Antibody variants against an ABM domain-containing protein

The target is an ABM domain-containing protein: MLLIIGTIRLPPDRLDEARPVMERMVRASRAEDGCLEYSYAQDVLDPGLIRITEVWRARPALDAHFRSPHLADWRASWPGLGIGERNLVLYEAGEAMPT

The starting antibody Fv, with its heavy (HC) and light (LC) chains each numbered sequentially: VH: QVQLVQSGAEVKKPGSSVKVSCKASGYTFTFYNIHWVRQAPGQGLEWMGIIEVLSGYPYYNQRFKGRVTITADESTSTAYMELSSLRSEDTAVYYCARGDNNDNYLDYWGQGTLVTVSS VL: DIVMTQTPLSLSVTPGQPASISCRSSQSFLYSDGKYLLHWYLQKPGQSPQLLIYKASNRASGVPDRFSGSGSGTDFTLKISRVEAEDVGVYYCMQAPVFLATFGQGTKLEIK

All structures and binding effects here are predicted by computer, not measured in a lab.

What happens when HC N101Y and LC F99I go in together?

Prediction: The pair is expected to help, and this candidate becomes the template for further mutations. The starting antibody cannot be placed reliably on the target, but this one can. HC Tyr101 rests against target Arg86 and hydrogen-bonds to it through its own backbone, while LC Ile99 makes a nonpolar contact with target Pro79. Either mutation, or both, could be responsible.

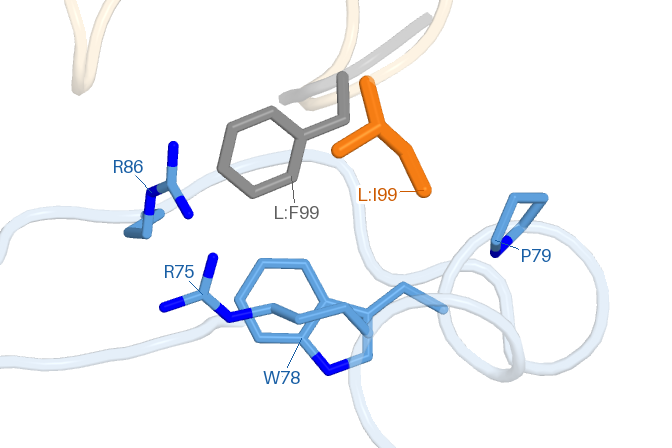
LC F99I near target Arg75, Trp78, Pro79 and Arg86, with the old side chain gray, the new one orange and target residues blue. In every panel, a dashed line is a polar contact in that particular model; the text follows the consensus of the predictions, so the two can differ.

Does the extra methyl group of HC S55T matter?

Prediction: The candidate ranks far lower, so serine stays. HC Ser55 lies against target Phe66, whereas the threonine version has no dependable binding position. The branched side chain may be awkward in this particular template, but the contacts do not show why.

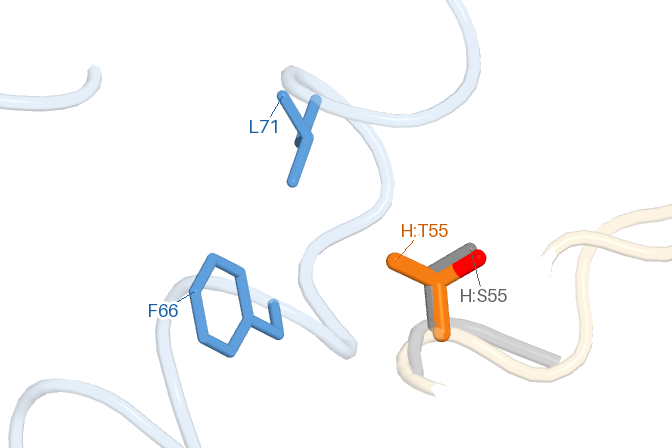
HC S55T overlaid on the template's pose, beside target Phe66 and Leu71.

How does LC L30F/V98L fare?

Prediction: The modelled interaction is about the same, and neither mutation is kept. LC Leu30 touches target Arg9, and phenylalanine extends that reach across Leu10, Pro11 and Pro12. At LC 98, leucine retains valine's contact with target Trp78 and Arg86 but loses the packing and backbone hydrogen bond with Gly84. LC Phe29 also leaves target Gly82. The gains and losses may cancel.

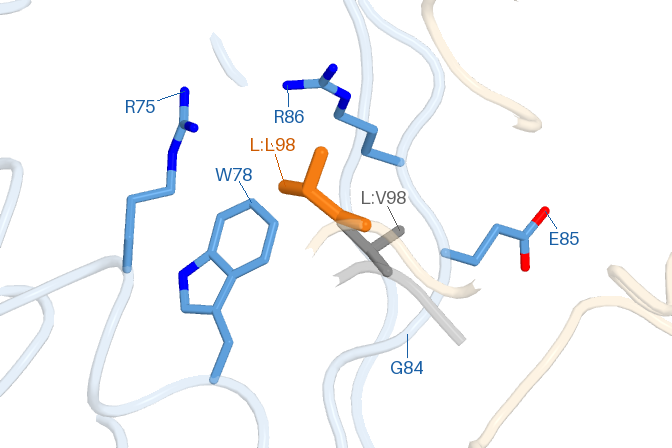
LC V98L with target Trp78, Gly84 and Arg86.

What about tryptophan in the second heavy-chain loop, HC L54W?

Prediction: This is expected to hurt badly, and the template keeps leucine. HC Leu54 sits against the ring of target Phe66, but with tryptophan the complex is no longer modelled with confidence. Both residues are hydrophobic, so size or shape is the likelier problem.

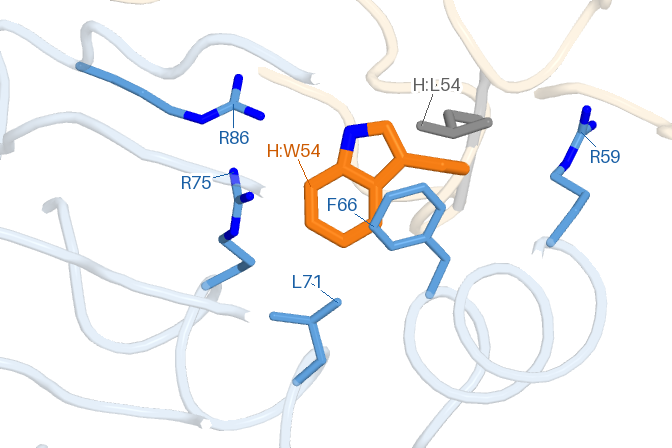
HC L54W among target Arg59, Phe66 and Leu71.

What does an aromatic ring do in LC V98Y?

Prediction: The candidate ranks much lower and is dropped. LC Val98 nestles against target Trp78, Gly84 and Arg86, pairing its backbone with that of Gly84. Tyrosine leaves the antibody's placement uncertain. Since leucine is tolerated here, at least alongside LC L30F, the site seems to suit a modest aliphatic group better than a large ring.

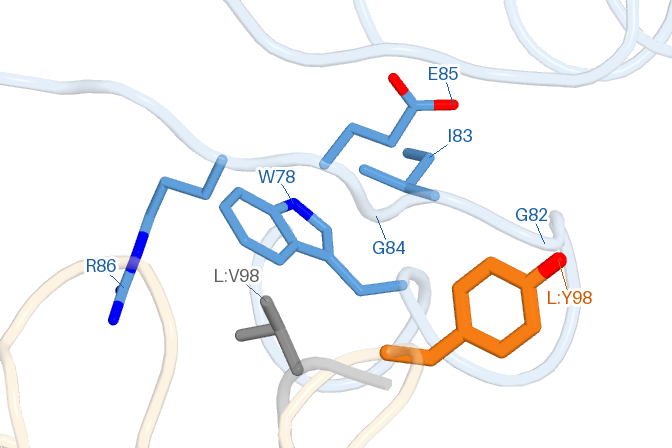
LC V98Y beside target Trp78 and the stretch from Gly82 to Arg86.

How does the positive charge of LC Y36R affect things?

Prediction: The modelled interaction gets much stronger, making this the new template. LC Tyr36 has no consistent partner on the target, whereas arginine hydrogen-bonds to the backbone of target Arg86 and lies against Asn87. Its long, flexible side chain probably brings a hydrogen-bond donor where tyrosine cannot. Other contacts shift too: HC Tyr57 engages target Arg67, LC Leu37 replaces LC Tyr31 and Ser32 at target Glu85, and LC Phe29 leaves target Gly82.

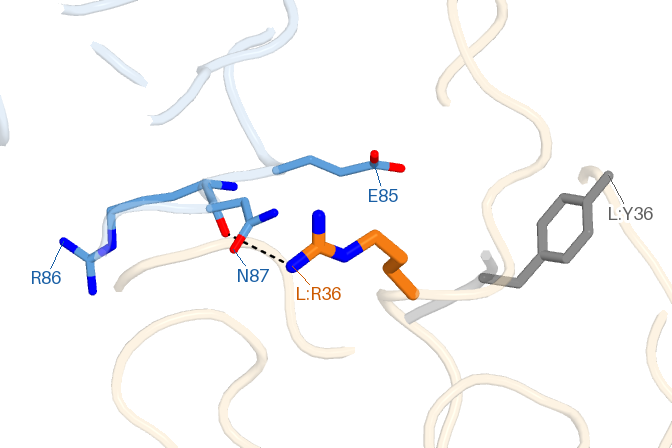
LC Y36R with target Glu85, Arg86 and Asn87.

What follows from trading a ring for an amide in HC Y59Q?

Prediction: The candidate ranks higher, and glutamine is carried forward. HC Tyr59 leans on target Arg75, while glutamine only grazes target Pro79, so the benefit looks indirect. Nearby HC Tyr57 moves from target Arg67 to Arg75 and Ala76, perhaps using space the old ring vacates. LC Val98 also picks up target Ile83, although LC Ile99 loses target Arg75.

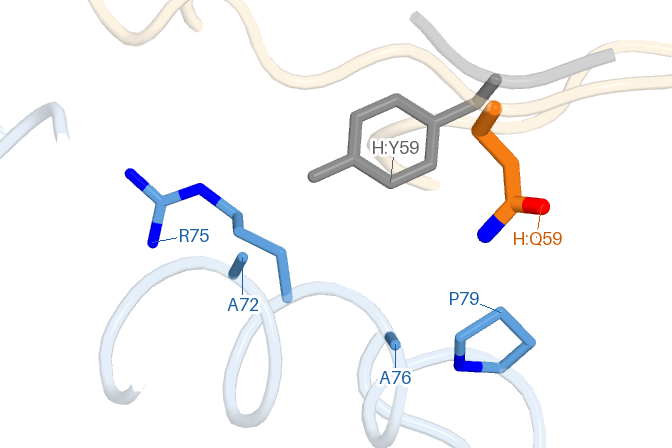
HC Y59Q near target Ala72, Arg75, Ala76 and Pro79.

How does HC S55T behave on this template?

Prediction: It makes little difference this time, and serine remains. Threonine preserves the contact with target Phe66 and adds Leu71, without an evident benefit. Set against its earlier result, this suggests that tolerance for a mutation depends on how the rest of the interface is anchored.

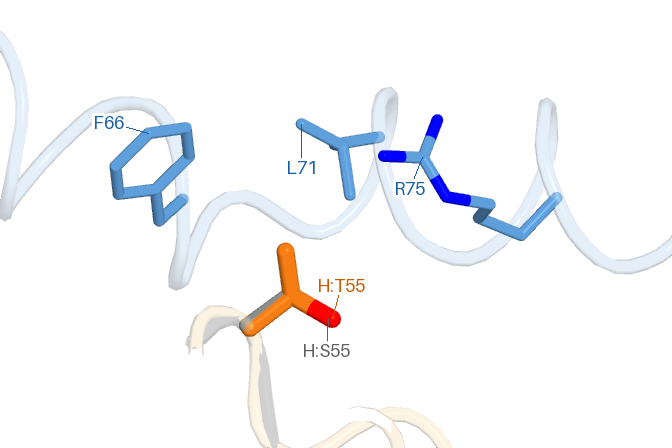
HC S55T with target Phe66, Leu71 and Arg75.

What if the first light-chain loop carries LC Y31M?

Prediction: The modelled interaction gets weaker, so tyrosine is retained. LC Tyr31 spreads across target Arg9, Leu10, Pro11 and Pro12. Its backbone hydrogen-bonds to target Arg9, and its side chain to the backbone of target Gly82. Methionine holds on to Pro12 alone, plausibly because it has neither a broad ring nor a hydroxyl to bridge these segments.

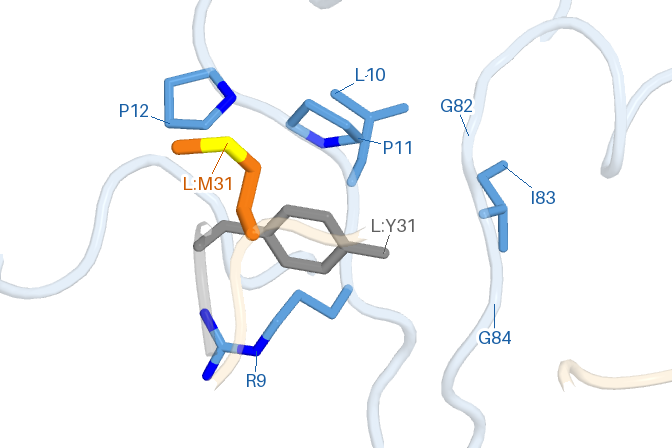
LC Y31M with target Arg9 to Pro12 and Gly82 to Gly84.

What comes of restoring tyrosine with LC R36Y?

Prediction: The reversal ranks far lower, and arginine stays. In the current template, LC Arg36 forms a salt bridge with target Glu85 as well as its hydrogen bond to the Arg86 backbone. Tyrosine makes no lasting contact, which suggests that charge and reach both count. Farther away, HC Glu74 loses its salt bridge to target Arg67, HC Tyr57 its packing against target Ala76, and LC Tyr31 its backbone bond to target Arg9.

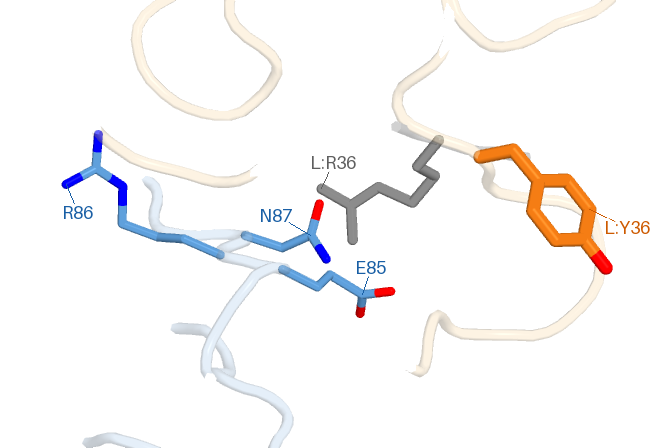
LC R36Y beside target Glu85, Arg86 and Asn87.

Where does HC L54Y land?

Prediction: Far lower than the template, which is unchanged. HC Leu54 meets only target Phe66, while tyrosine also reaches Arg59, Leu62 and Leu90. Across the interface, however, LC Ile99 parts from target Trp78 and Pro79. Accommodating the ring may tilt the antibody, and as with tryptophan, extra bulk here appears costly.

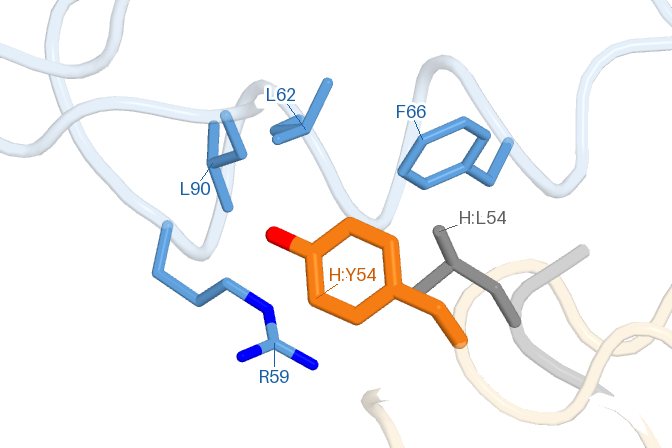
HC L54Y among target Arg59, Leu62, Phe66 and Leu90.

What is the effect of combining HC Y57F with LC P97D?

Prediction: Together they are expected to hurt a great deal, and neither is adopted. Without its hydroxyl, HC 57 still touches target Arg75 and Ala76 but loses Ala72 and the hydrogen bond to the Ala76 backbone. LC Asp97 keeps proline's contact with target Gly84 and gains a bond to the Glu85 backbone, as does LC Arg36. Losses elsewhere include the salt bridge from HC Glu74 to target Arg67. The missing hydroxyl, a looser loop or an acid close to target Glu85 could each contribute.

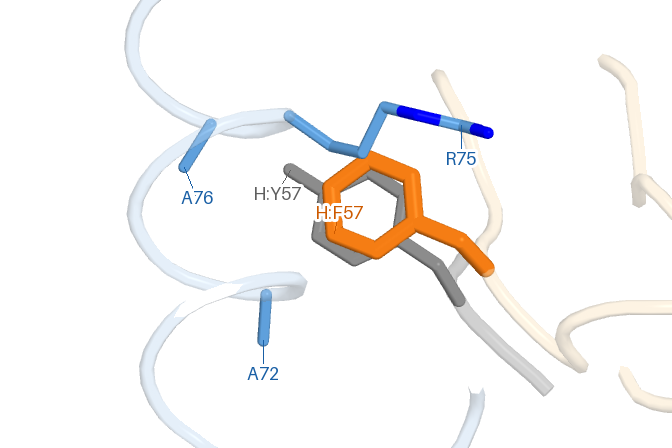
HC Y57F with target Ala72, Arg75 and Ala76.

How does going back to asparagine, HC Y101N, compare?

Prediction: The modelled interaction becomes much weaker, and tyrosine keeps its place. The backbone of HC 101 still hydrogen-bonds to target Arg86, but the packing against that residue disappears. HC Tyr57 also stops leaning on target Ala76, and LC Val98 on target Ile83. Aromatic rings often sit well against arginine, and this single mutation suggests the ring matters here.

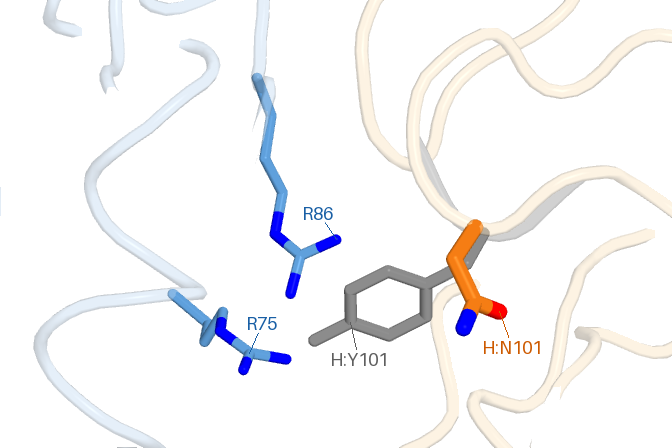
HC Y101N beside target Arg75 and Arg86.

And if HC Y101N comes with LC I99S?

Prediction: This candidate also ranks far lower and is set aside. HC Asn101 now only brushes target Arg86, and small, polar LC Ser99 gives up isoleucine's hold on target Trp78 and Pro79. HC Asn102 gains a hydrogen bond to target Arg86, but HC Glu52 and LC Arg36 lose their polar links to it. Because HC Y101N is so costly alone, serine's share is unclear.

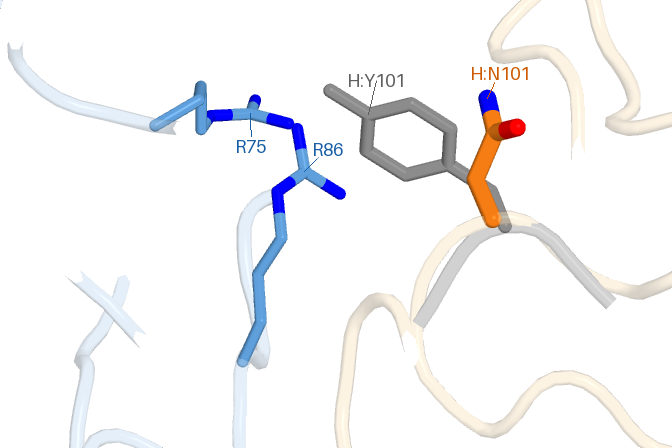
HC Y101N in the double mutant, with target Arg75 and Arg86.

What does the polar-to-hydrophobic swap HC N102L do?

Prediction: It is expected to hurt severely, so asparagine remains. HC Asn102 fits against target Arg86 and Asn87 and hydrogen-bonds to the backbone of Leu88. With leucine, no convincing arrangement of the complex emerges. The side chains are similar in shape, which points to the amide's hydrogen bonding as the likely difference.

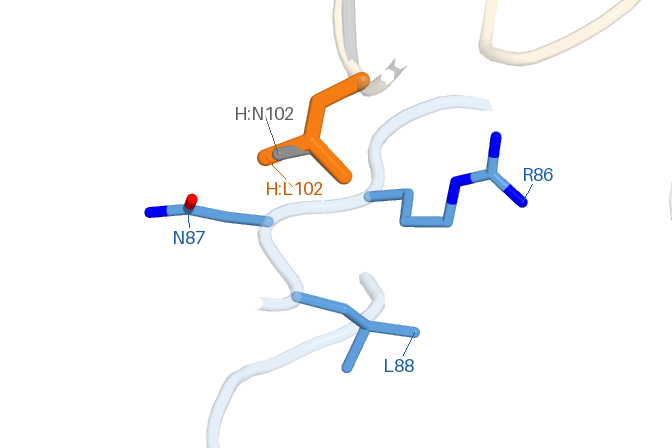
HC N102L overlaid on the template's pose, near target Arg86, Asn87 and Leu88.

How does LC S32H/R36N turn out?

Prediction: It ranks much lower, and the template stands. LC Ser32 hydrogen-bonds to target Glu85, while LC Arg36 pairs with that residue's charge and reaches the target Arg86 backbone. The double mutant cannot be positioned with any certainty. Losing arginine may be enough, given the LC R36Y result, but histidine's effect is not separated out.

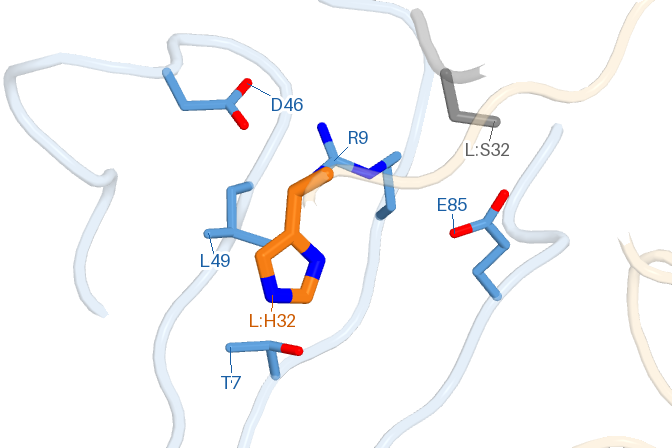
LC S32H overlaid on the template's pose, near target Thr7, Arg9 and Glu85.

The best design overall carries HC Y59Q/N101Y and LC Y36R/F99I. It ranks far higher than the start and has a confidently modelled interface.

Its sequence is: VH: QVQLVQSGAEVKKPGSSVKVSCKASGYTFTFYNIHWVRQAPGQGLEWMGIIEVLSGYPQYNQRFKGRVTITADESTSTAYMELSSLRSEDTAVYYCARGDYNDNYLDYWGQGTLVTVSS VL: DIVMTQTPLSLSVTPGQPASISCRSSQSFLYSDGKRLLHWYLQKPGQSPQLLIYKASNRASGVPDRFSGSGSGTDFTLKISRVEAEDVGVYYCMQAPVILATFGQGTKLEIK

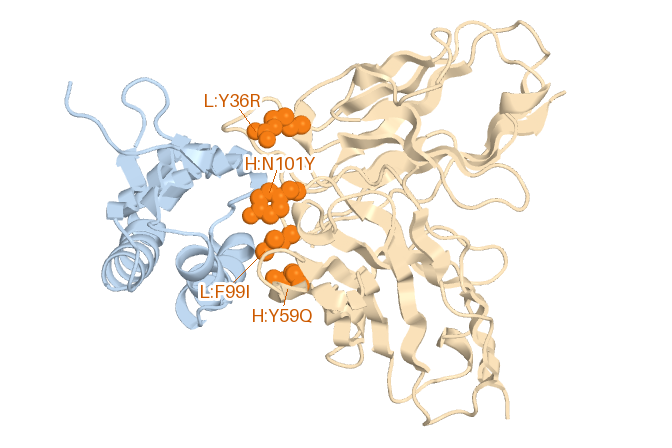
The final complex, with the target pale blue, the antibody pale orange and side chains that differ from the start as orange spheres.

The predictions favor a binder that grips the target strand from Gly84 to Leu88 by both its backbone and its side chains. That calls for a long, positive arginine at LC 36 facing target Glu85, an aromatic ring at HC 101 against target Arg86, and an amide at HC 102 for the backbone of target Leu88. A compact aliphatic residue at LC 98 fits between target Trp78 and this strand.

Around that core, the favored design uses tyrosines where both ring and hydroxyl find partners: LC 31 between target Arg9 to Pro12 and Gly82, and HC 57 at target Ala72, Arg75 and Ala76, apparently helped by glutamine at HC 59. HC Leu54 supplies a nonpolar surface for target Phe66, as LC Ile99 does for target Trp78 and Pro79. HC Glu52 complements the charges of target Arg75 and Arg86, and HC Glu74 that of target Arg67.

The predictions argue against large aromatics at HC 54 or LC 98, against giving up the rings at HC 101 or LC 31, and against removing the polar groups at LC 36 or HC 102. They favor keeping these anchors engaged together over simply touching more of the target.